The target is the antitoxin Xre/MbcA/ParS-like toxin-binding domain-containing protein from Pseudomonas.

Target sequence: MAKPHARPVHRQSGASLLRSTLSPDQHDRYLEVLDAAKSLFGGDLDAALHWLSCPLKAFGGKAPAAMVTTRLETDTAIELIRRLEHGFVA

Starting antibody Fv, numbered sequentially along each chain: VH: QVQLVQSGAEVKKPGASVKVSCKASGYTFTSYAIHWVRQAPGQGLEWMGYIRPSTGGTNYHQNFKDRVTMTRDTSISTAYMELSRLRSDDTAVYYCARDIEYIGITEGFDPWGQGTTVTVSS VL: DIVMSQSPSSLSASVGDRVTITCKSSQSVYLSFYEENVLAWYQQKPGKSPKLLIYWASTRASGVPDRFSGSGSGTDFTLTISSLQPEDFATYYCQQFLNGPTFGQGTKLEIK

Here is the predicted structure of the unmutated complex.
């Protein structure tokens, strides 16, 4: 009986490692982008997470989740998400 | 040690407001959301909403959004919940709790404050 | 809101017994992105605040004895106490965190 490969043991350690690699400011900016994406997807967290991981041309090939290096970069990402949500392009 | 310490018990009349404080210590206050949960006598737990202390951003349960205001003062690591237009069925113990999260996904609430009893009687 | 239903509402058991509490959600609390279920269990003793026991359906919180275990996936979840101790007299709550946190109605565990 074939099984999928074992779930990563590092899911608990991965939580620790990922939290330790983001600065407090970057973590906060990530949460802002995540909240905006959840709203875009009508509260569907799973859809938002999948979308956040996809590279976009609008961000020069960066995924939305990676738009956290600077305040300006994050504001750009959030503005695009809000325009997509509301259909507003101006 | 990580802890949340809440303000003392309150007795209010219908129509009044109550503001409960929640002082955090032992961790970086701005790194975790603070949730508010209430428990009426003999009843279960009812989630009211949260605040992100870093931004002041809030998210309220629909049942409370027209009467609740959550705020914080980062200089003293304290969160606040104010409930207005109190009714007798708002009598409950009010808890604050820290959101333990993994990359924006809540793992659970830990720790909880000791609770603040609010009694609304005419 | 995702409705969380616990079973049973109350039970009595003796020290040393294995007890099982179930929790059903009205919709799946599974996140395919992380391959995890966003579900927690709490213990609340009379007059005290709740204490986190289990998160991500099966992970014990720090300091929680290994007689407590969680299992399940999707919509069906179980908390098990393998050998009941006198200090385990409490009410137990499940909670989902997928969309606007909601709690089960609670299961009161009485020690005979």
């Amino acid at each position: 009986m074939a099984k999928p490969h074992a779930r990563p043991v590092h899911r608990q350690s991965g939580a620790s490692l990922l939290r330790s690699t983001l600065s407090p400011d970057q973590h906060d900016r990530y949460l802002e982008v995540l909240d905006a994406a959840k709203s875009l997807f009508g509260g569907d967290l799973d859809a938002a997470l999948h979308w956040l991981s996809c590279p976009l041309k609008a961000f020069g090939g960066k995924a939305p989740a990676a738009m956290v290096t600077t305040r300006l970069e994050t504001d750009t990402a959030i503005e695009l998400i809000r325009r997509l949500e509301h259909g507003f392009v101006a | 040690q990580v802890q949340l310490v809440q303000s003392g018990a309150e007795v209010k009349k219908p129509g009044a407001s109550v503001k409960v404080s929640c002082k955090a210590s032992g961790y970086t206050f701005t790194s975790y959301a603070i949730h508010w949960v209430r428990q009426a006598p003999g009843q279960g737990l009812e989630w009211m909403g949260y605040i992100r202390p870093s931004t002041g951003g809030t998210n309220y349960h629909q049942n409370f959004k027209d009467r609740v205001t959550m705020t914080r003062d980062t200089s003293i690591s304290t969160a606040y919940m104010e409930l207005s237009r109190l009714r007798s069925d708002d009598t409950a113990v009010y808890y604050c709790a820290r959101d333990i999260e993994y990359i924006g996904i809540t793992e659970g609430f830990d720790p909880w404050g000791q609770g603040t009893t609010v009694t609304v009687s005419s | 809101d995702i409705v969380m239903s616990q079973s049973p509402s109350s039970l009595s058991a003796s020290v040393g017994d294995r007890v099982t509490i179930t929790c059903k959600s009205s919709q799946s609390v599974y996140l395919s992105f992380y391959e995890e279920n966003v579900l927690a269990w709490y213990q609340q003793k009379p007059g005290k605040s709740p204490k986190l026991l289990i998160y991500w359906a099966s992970t014990r919180a720090s300091g929680v004895p290994d007689r407590f275990s969680g299992s399940g996936s999707g919509t069906d979840f179980t908390l098990t106490i393998s050998s009941l101790q006198p200090e385990d007299f409490a009410t137990y709550y499940c909670q989902q965190f997928l969309n606007g946190p909601t709690f089960g109605q609670g299961t009161k565990l009485e020690i005979k």

All structures and outcomes here are computed predictions, not laboratory measurements.

## Light-chain Thr59Asn

The first candidate carries light-chain Thr59Asn in CDR-L2, and its predicted affinity is higher than that of the start. Threonine only grazes target Arg11, whereas asparagine hydrogen-bonds to target His10 in a shifted pose. The amide's longer reach probably brings this polar partner within range. The candidate becomes the running best.

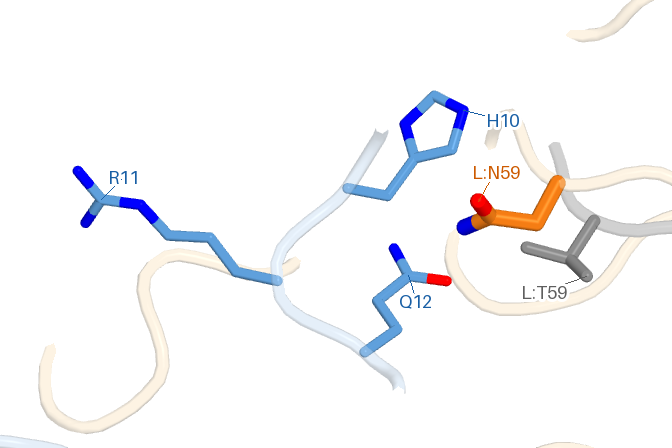
Light-chain Thr59Asn, with the old side chain gray, the new one orange, and target His10, Arg11 and Gln12 blue. In every panel, a dashed line is a polar contact in that particular model; only those that persist from model to model count as bonds in the text.

## Light-chain Tyr30Asn + Leu31His

With light-chain Tyr30Asn + Leu31His in CDR-L1, predicted binding is much weaker, and both mutations are dropped. Light-chain Tyr30 has no stable target contact, but light-chain Leu31 rests against target Leu45, Asp46 and Leu49. A polar imidazole may suit that largely aliphatic patch poorly. However, the candidate cannot be placed reliably on the target, and the two effects cannot be separated.

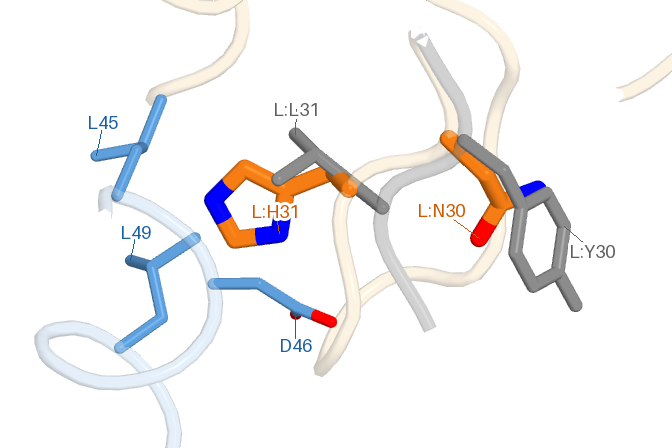
Light-chain Tyr30Asn + Leu31His, overlaid on the earlier pose beside target Leu45, Asp46 and Leu49.

## Light-chain Glu35Asp

Light-chain Glu35Asp, also in CDR-L1, is predicted to be helpful and joins the running best. Neither acid holds a lasting contact with the target, so direct interactions do not explain the gain. The pose shifts and heavy-chain Ile103 comes to lie against target Arg19, which suggests an indirect effect of shortening the side chain.

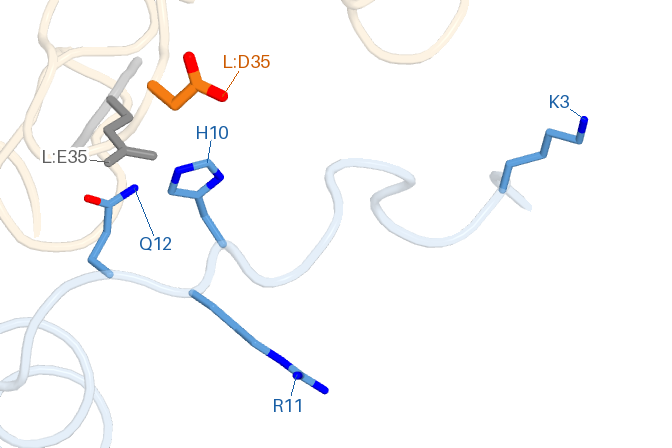
Light-chain Glu35Asp with target Lys3, His10, Arg11 and Gln12.

## Heavy-chain Tyr102Glu

Heavy-chain Tyr102Glu in CDR-H3 makes predicted affinity fall sharply. Tyrosine only brushes target Val9 and His10. Glutamate lies against target Arg19 and forms a salt bridge with it, while the pose moves and heavy-chain Ile103 leaves that arginine. The ion pair apparently cannot replace the aromatic ring, which may support the loop's shape. Tyrosine stays.

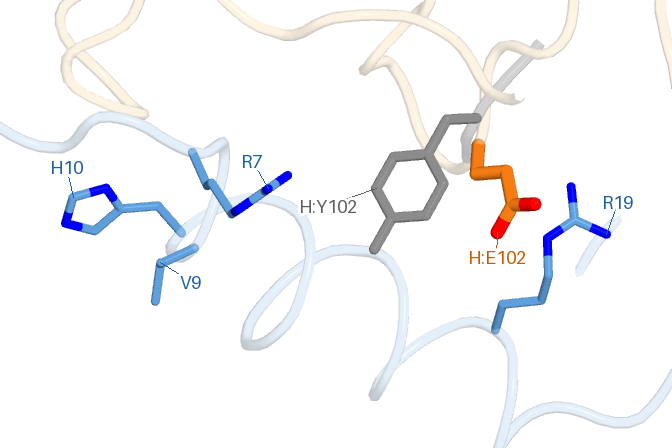
Heavy-chain Tyr102Glu with target Arg7, Val9, His10 and Arg19.

## Heavy-chain Tyr102Asn

At the same position, heavy-chain Tyr102Asn gives lower predicted affinity and is set aside. Asparagine trades tyrosine's glancing contacts for others with target Ala15, Arg19, His27 and Leu31. In the altered pose, light-chain Phe33 meets target His5 and light-chain Tyr34 meets target Arg7, while heavy-chain Ile103 again leaves target Arg19. Since both neutral and charged replacements fare worse, the missing ring is a plausible common cause.

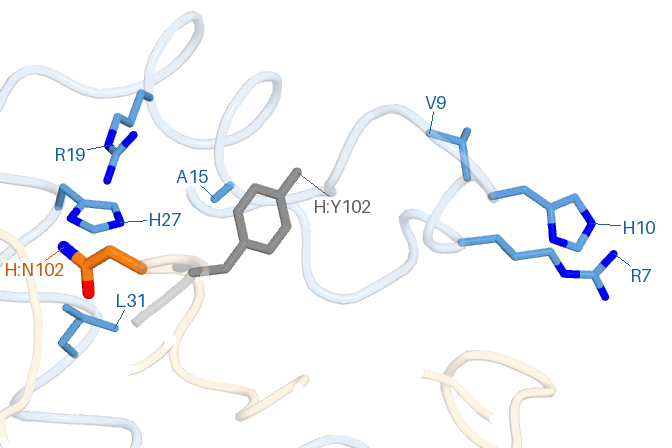
Heavy-chain Tyr102Asn with target Arg7, Val9, His10, Ala15, Arg19, His27 and Leu31.

## Light-chain Leu31Ile

Light-chain Leu31Ile is predicted to be harmful, so the running best keeps leucine. Isoleucine retains the contacts with target Leu45 and Asp46 but loses target Leu49, which heavy-chain Ile105 picks up as the pose adjusts. The two isomers are similarly hydrophobic, so shape probably matters: leucine branches farther from the backbone and appears to span this patch better.

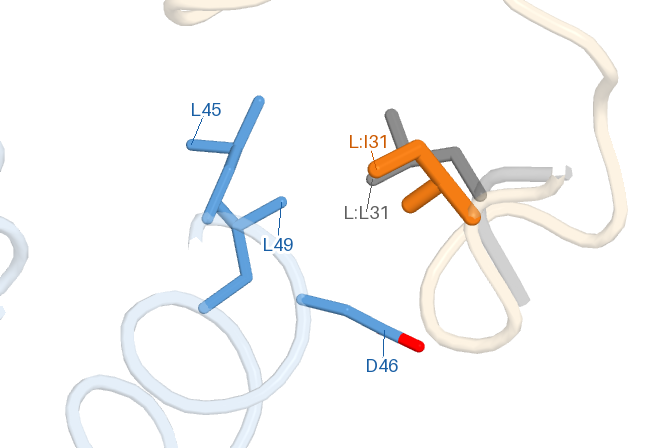
Light-chain Leu31Ile with target Leu45, Asp46 and Leu49.

## Light-chain Leu98Tyr

With light-chain Leu98Tyr in CDR-L3, predicted affinity rises. Leucine touches only target Leu45. Tyrosine lies across target Asp44, Leu45 and Asp46, hydrogen-bonding to Asp44 and to the backbone of Asp46. A ring tipped with a hydroxyl seems well matched to this mixture of nonpolar and polar groups. The pose also shifts, bringing heavy-chain Ile105 onto target Leu49 and taking heavy-chain Ile103 off target Arg19, a contact that therefore looks dispensable. The mutation is carried forward.

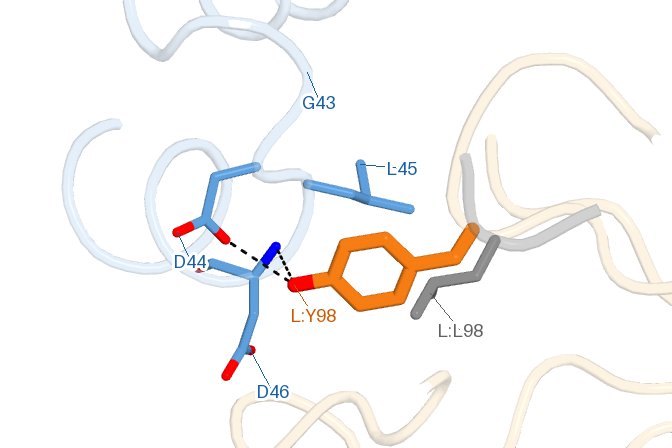
Light-chain Leu98Tyr with target Gly43, Asp44, Leu45 and Asp46.

## Heavy-chain Glu107Asp

Heavy-chain Glu107Asp in CDR-H3 leaves predicted binding far weaker and is not kept. In the running best, glutamate forms a salt bridge with target Arg11, while the shorter aspartate finds no regular partner. As the pose changes, heavy-chain Glu101 loses its hydrogen bond to target His27, which bonds to the backbone of heavy-chain Ile103 instead. Heavy-chain Ile105 also leaves target Leu45 and Leu49. Removing one methylene thus seems to disturb much of the loop.

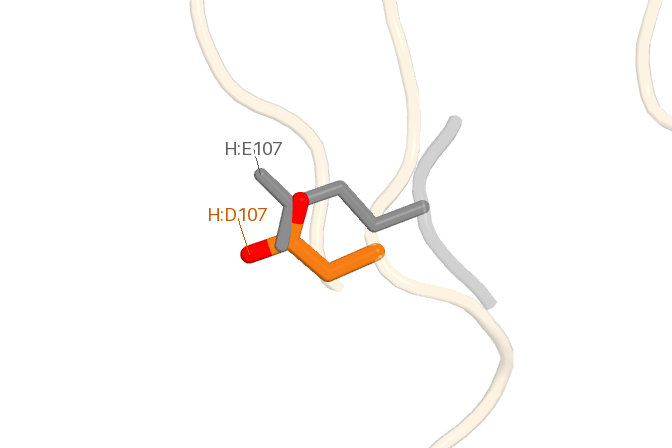
Heavy-chain Glu107Asp, with the earlier binder overlaid on the new pose and no target residue near enough to draw.

## Light-chain Ser32Tyr

Light-chain Ser32Tyr in CDR-L1 is predicted to be very harmful. Serine hydrogen-bonds to target Asp46 and His50, and its backbone also bonds to Asp46. Tyrosine keeps only the backbone bond and leans on target Arg11. The shifted pose separates heavy-chain Ile103 from target Tyr30, heavy-chain Ile105 from target Leu45, and light-chain Leu31 from target Leu49. The ring is probably too large to put its hydroxyl where serine's sits, and serine remains.

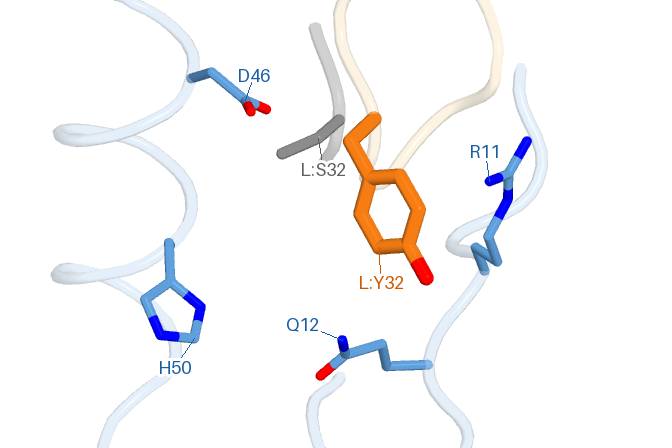
Light-chain Ser32Tyr with target Arg11, Gln12, Asp46 and His50.

## Light-chain Leu31Lys

For light-chain Leu31Lys, predicted affinity is much lower, and the running best is unchanged. No reliable pose shows what replaces leucine's contacts with target Leu45, Asp46 and Leu49. Lysine could in principle pair with the aspartate, but burying a charge beside the leucines is likely to be costly. Together with the histidine and isoleucine candidates, this suggests a need for both hydrophobicity and leucine's shape.

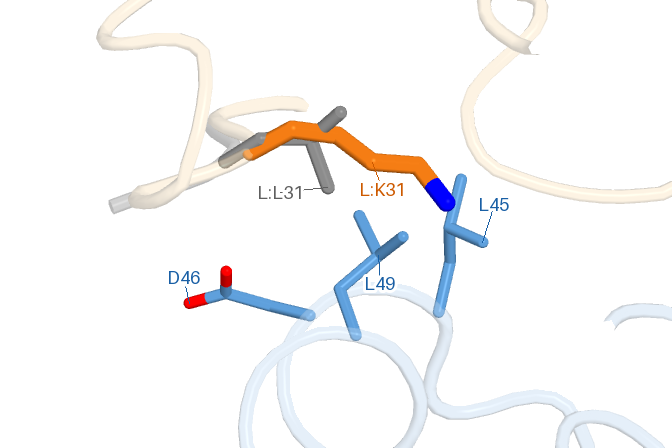
Light-chain Leu31Lys, overlaid on the earlier pose beside target Leu45, Asp46 and Leu49.

## Light-chain Tyr98Gly

Light-chain Tyr98Gly causes a steep fall in predicted affinity and is discarded. Tyrosine's packing and hydrogen bonds along target Asp44 to Asp46 give way to a bond between the glycine backbone and that of target Leu45. The binder resettles with heavy-chain Thr55 against target Glu32, and with heavy-chain Arg52 against target Asp35 but near the like charge of target Lys38. Heavy-chain Glu101 loses target His27, and light-chain Leu31 loses target Leu49. A large side chain here probably helps hold the whole pose.

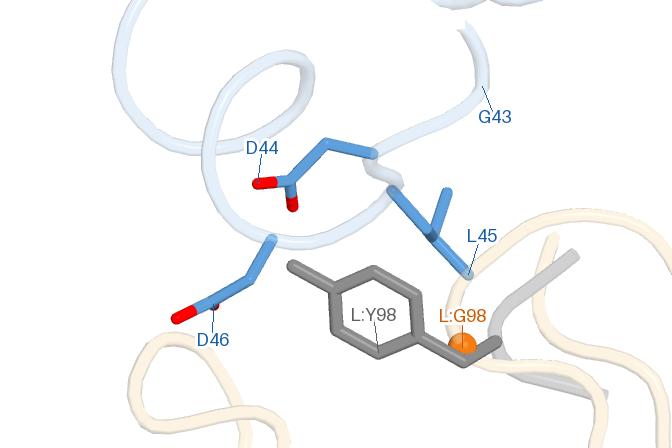
Light-chain Tyr98Gly with target Gly43, Asp44, Leu45 and Asp46.

## Heavy-chain Tyr32Leu + Ile103Tyr

Heavy-chain Tyr32Leu + Ile103Tyr gives stronger predicted binding, and both mutations enter the running best. In CDR-H1, heavy-chain Tyr32 only skims target Ala15, and leucine makes no consistent contact. In CDR-H3, heavy-chain Ile103 sits against target Ser20 and Tyr30. Tyrosine keeps these partners in a shifted pose, adds target Pro4 and Leu22, and hydrogen-bonds to the backbone of target Thr21. The broader contact could explain the gain, but neither mutation is tested alone, so the credit belongs to the pair.

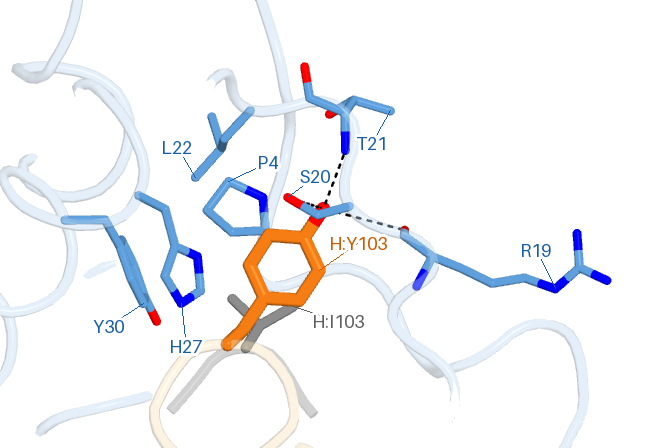
Heavy-chain Ile103Tyr with target Pro4, Arg19, Ser20, Thr21, Leu22, His27 and Tyr30.

## Heavy-chain Glu101Gln

Heavy-chain Glu101Gln in CDR-H3 is predicted to be strongly harmful. Glutamate hydrogen-bonds to target His27, whereas glutamine merely grazes target Leu31. The pose moves, and heavy-chain Tyr103 comes away from target Ser20, Leu22 and Tyr30. Because acid and amide are nearly the same size, the carboxylate, a stronger hydrogen-bond acceptor, is probably what secures this stretch of the loop. Glutamate is retained.

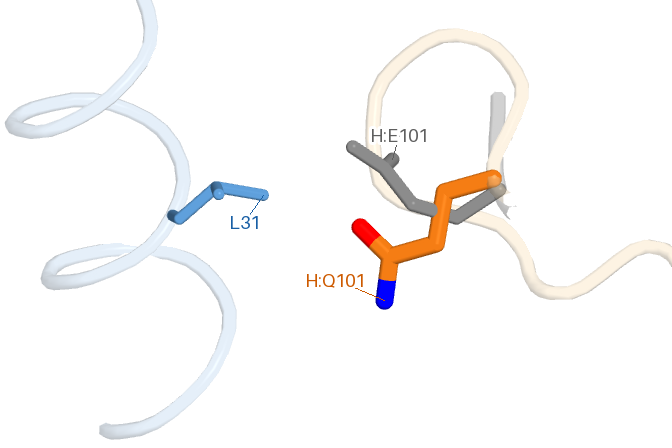
Heavy-chain Glu101Gln with target Leu31, the earlier binder overlaid on the new pose.

## Heavy-chain Glu107Asp in a new background

When heavy-chain Glu107Asp is applied to the current running best, predicted affinity falls again, though less severely, and glutamate stays. This time neither acid has a persistent target contact, so a lost salt bridge with target Arg11 cannot explain both results. Heavy-chain Tyr103 slips off target Ser20 as the pose shifts. An influence on the conformation of CDR-H3 would fit both candidates.

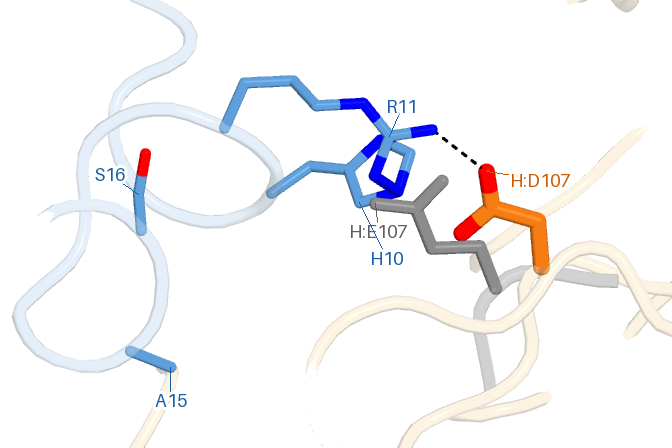
Heavy-chain Glu107Asp with target His10, Arg11, Ala15 and Ser16.

## Heavy-chain Ile100Leu

With heavy-chain Ile100Leu in CDR-H3, predicted binding is weaker, and the mutation is left out. Neither isomer engages the target steadily, so their own contacts offer no explanation. The pose changes and heavy-chain Tyr103 again loses target Ser20, hinting that the beta-branched isoleucine helps position the loop.

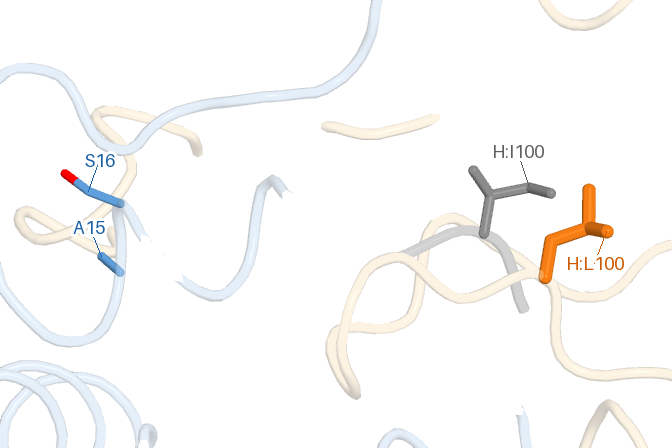
Heavy-chain Ile100Leu with target Ala15 and Ser16.

## The overall best and the target's preferences

The highest-ranked variant in the series combines light-chain Glu35Asp + Thr59Asn + Leu98Tyr with heavy-chain Tyr32Leu + Ile103Tyr. Its predicted affinity is much higher than that of the start, and its interface is modelled with confidence.

Its sequence: VH: QVQLVQSGAEVKKPGASVKVSCKASGYTFTSLAIHWVRQAPGQGLEWMGYIRPSTGGTNYHQNFKDRVTMTRDTSISTAYMELSRLRSDDTAVYYCARDIEYYGITEGFDPWGQGTTVTVSS VL: DIVMSQSPSSLSASVGDRVTITCKSSQSVYLSFYDENVLAWYQQKPGKSPKLLIYWASNRASGVPDRFSGSGSGTDFTLTISSLQPEDFATYYCQQFYNGPTFGQGTKLEIK

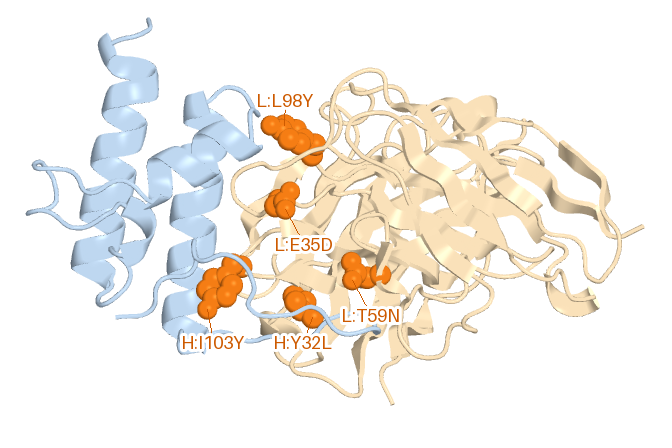
The whole final complex, with the target pale blue, the binder pale orange, and side chains that differ from the start as orange spheres.

Along target Asp44 to Ser53, the predictions favor closely fitted nonpolar side chains bordered by hydrogen bonds. Light-chain Leu31 and heavy-chain Ile105 cover target Leu45 and Leu49. Beside them, the preferred residues are a small hydroxyl-bearing serine at light-chain position 32, for target Asp46 and His50, and a large tyrosine at light-chain position 98, for target Asp44 to Asp46. Light-chain Phe33 and Tyr34 add aromatic packing, although neither they nor heavy-chain Ile105 are varied.

Along target Ser20 to Asp35, the predictions favor a carboxylate at heavy-chain position 101 for target His27. They also favor tyrosine at heavy-chain position 103, tested only alongside heavy-chain Leu32, against target Ser20, Leu22 and Tyr30. Heavy-chain Arg52, also unvaried, rests on target Leu31 and pairs with target Asp35. Away from the main contacts, the preferred residues are heavy-chain Ile100, Tyr102 and Glu107 and light-chain Asp35 and Asn59, although the asparagine's bond to target His10 does not persist in the final model.

The predictions argue against charge or altered branching at light-chain position 31, bulk at light-chain position 32, and removal of the side chain at light-chain position 98. In heavy-chain CDR-H3, they disfavor neutralizing Glu101, trading the ring of Tyr102 for a smaller polar group, and even the conservative exchanges at Ile100 and Glu107.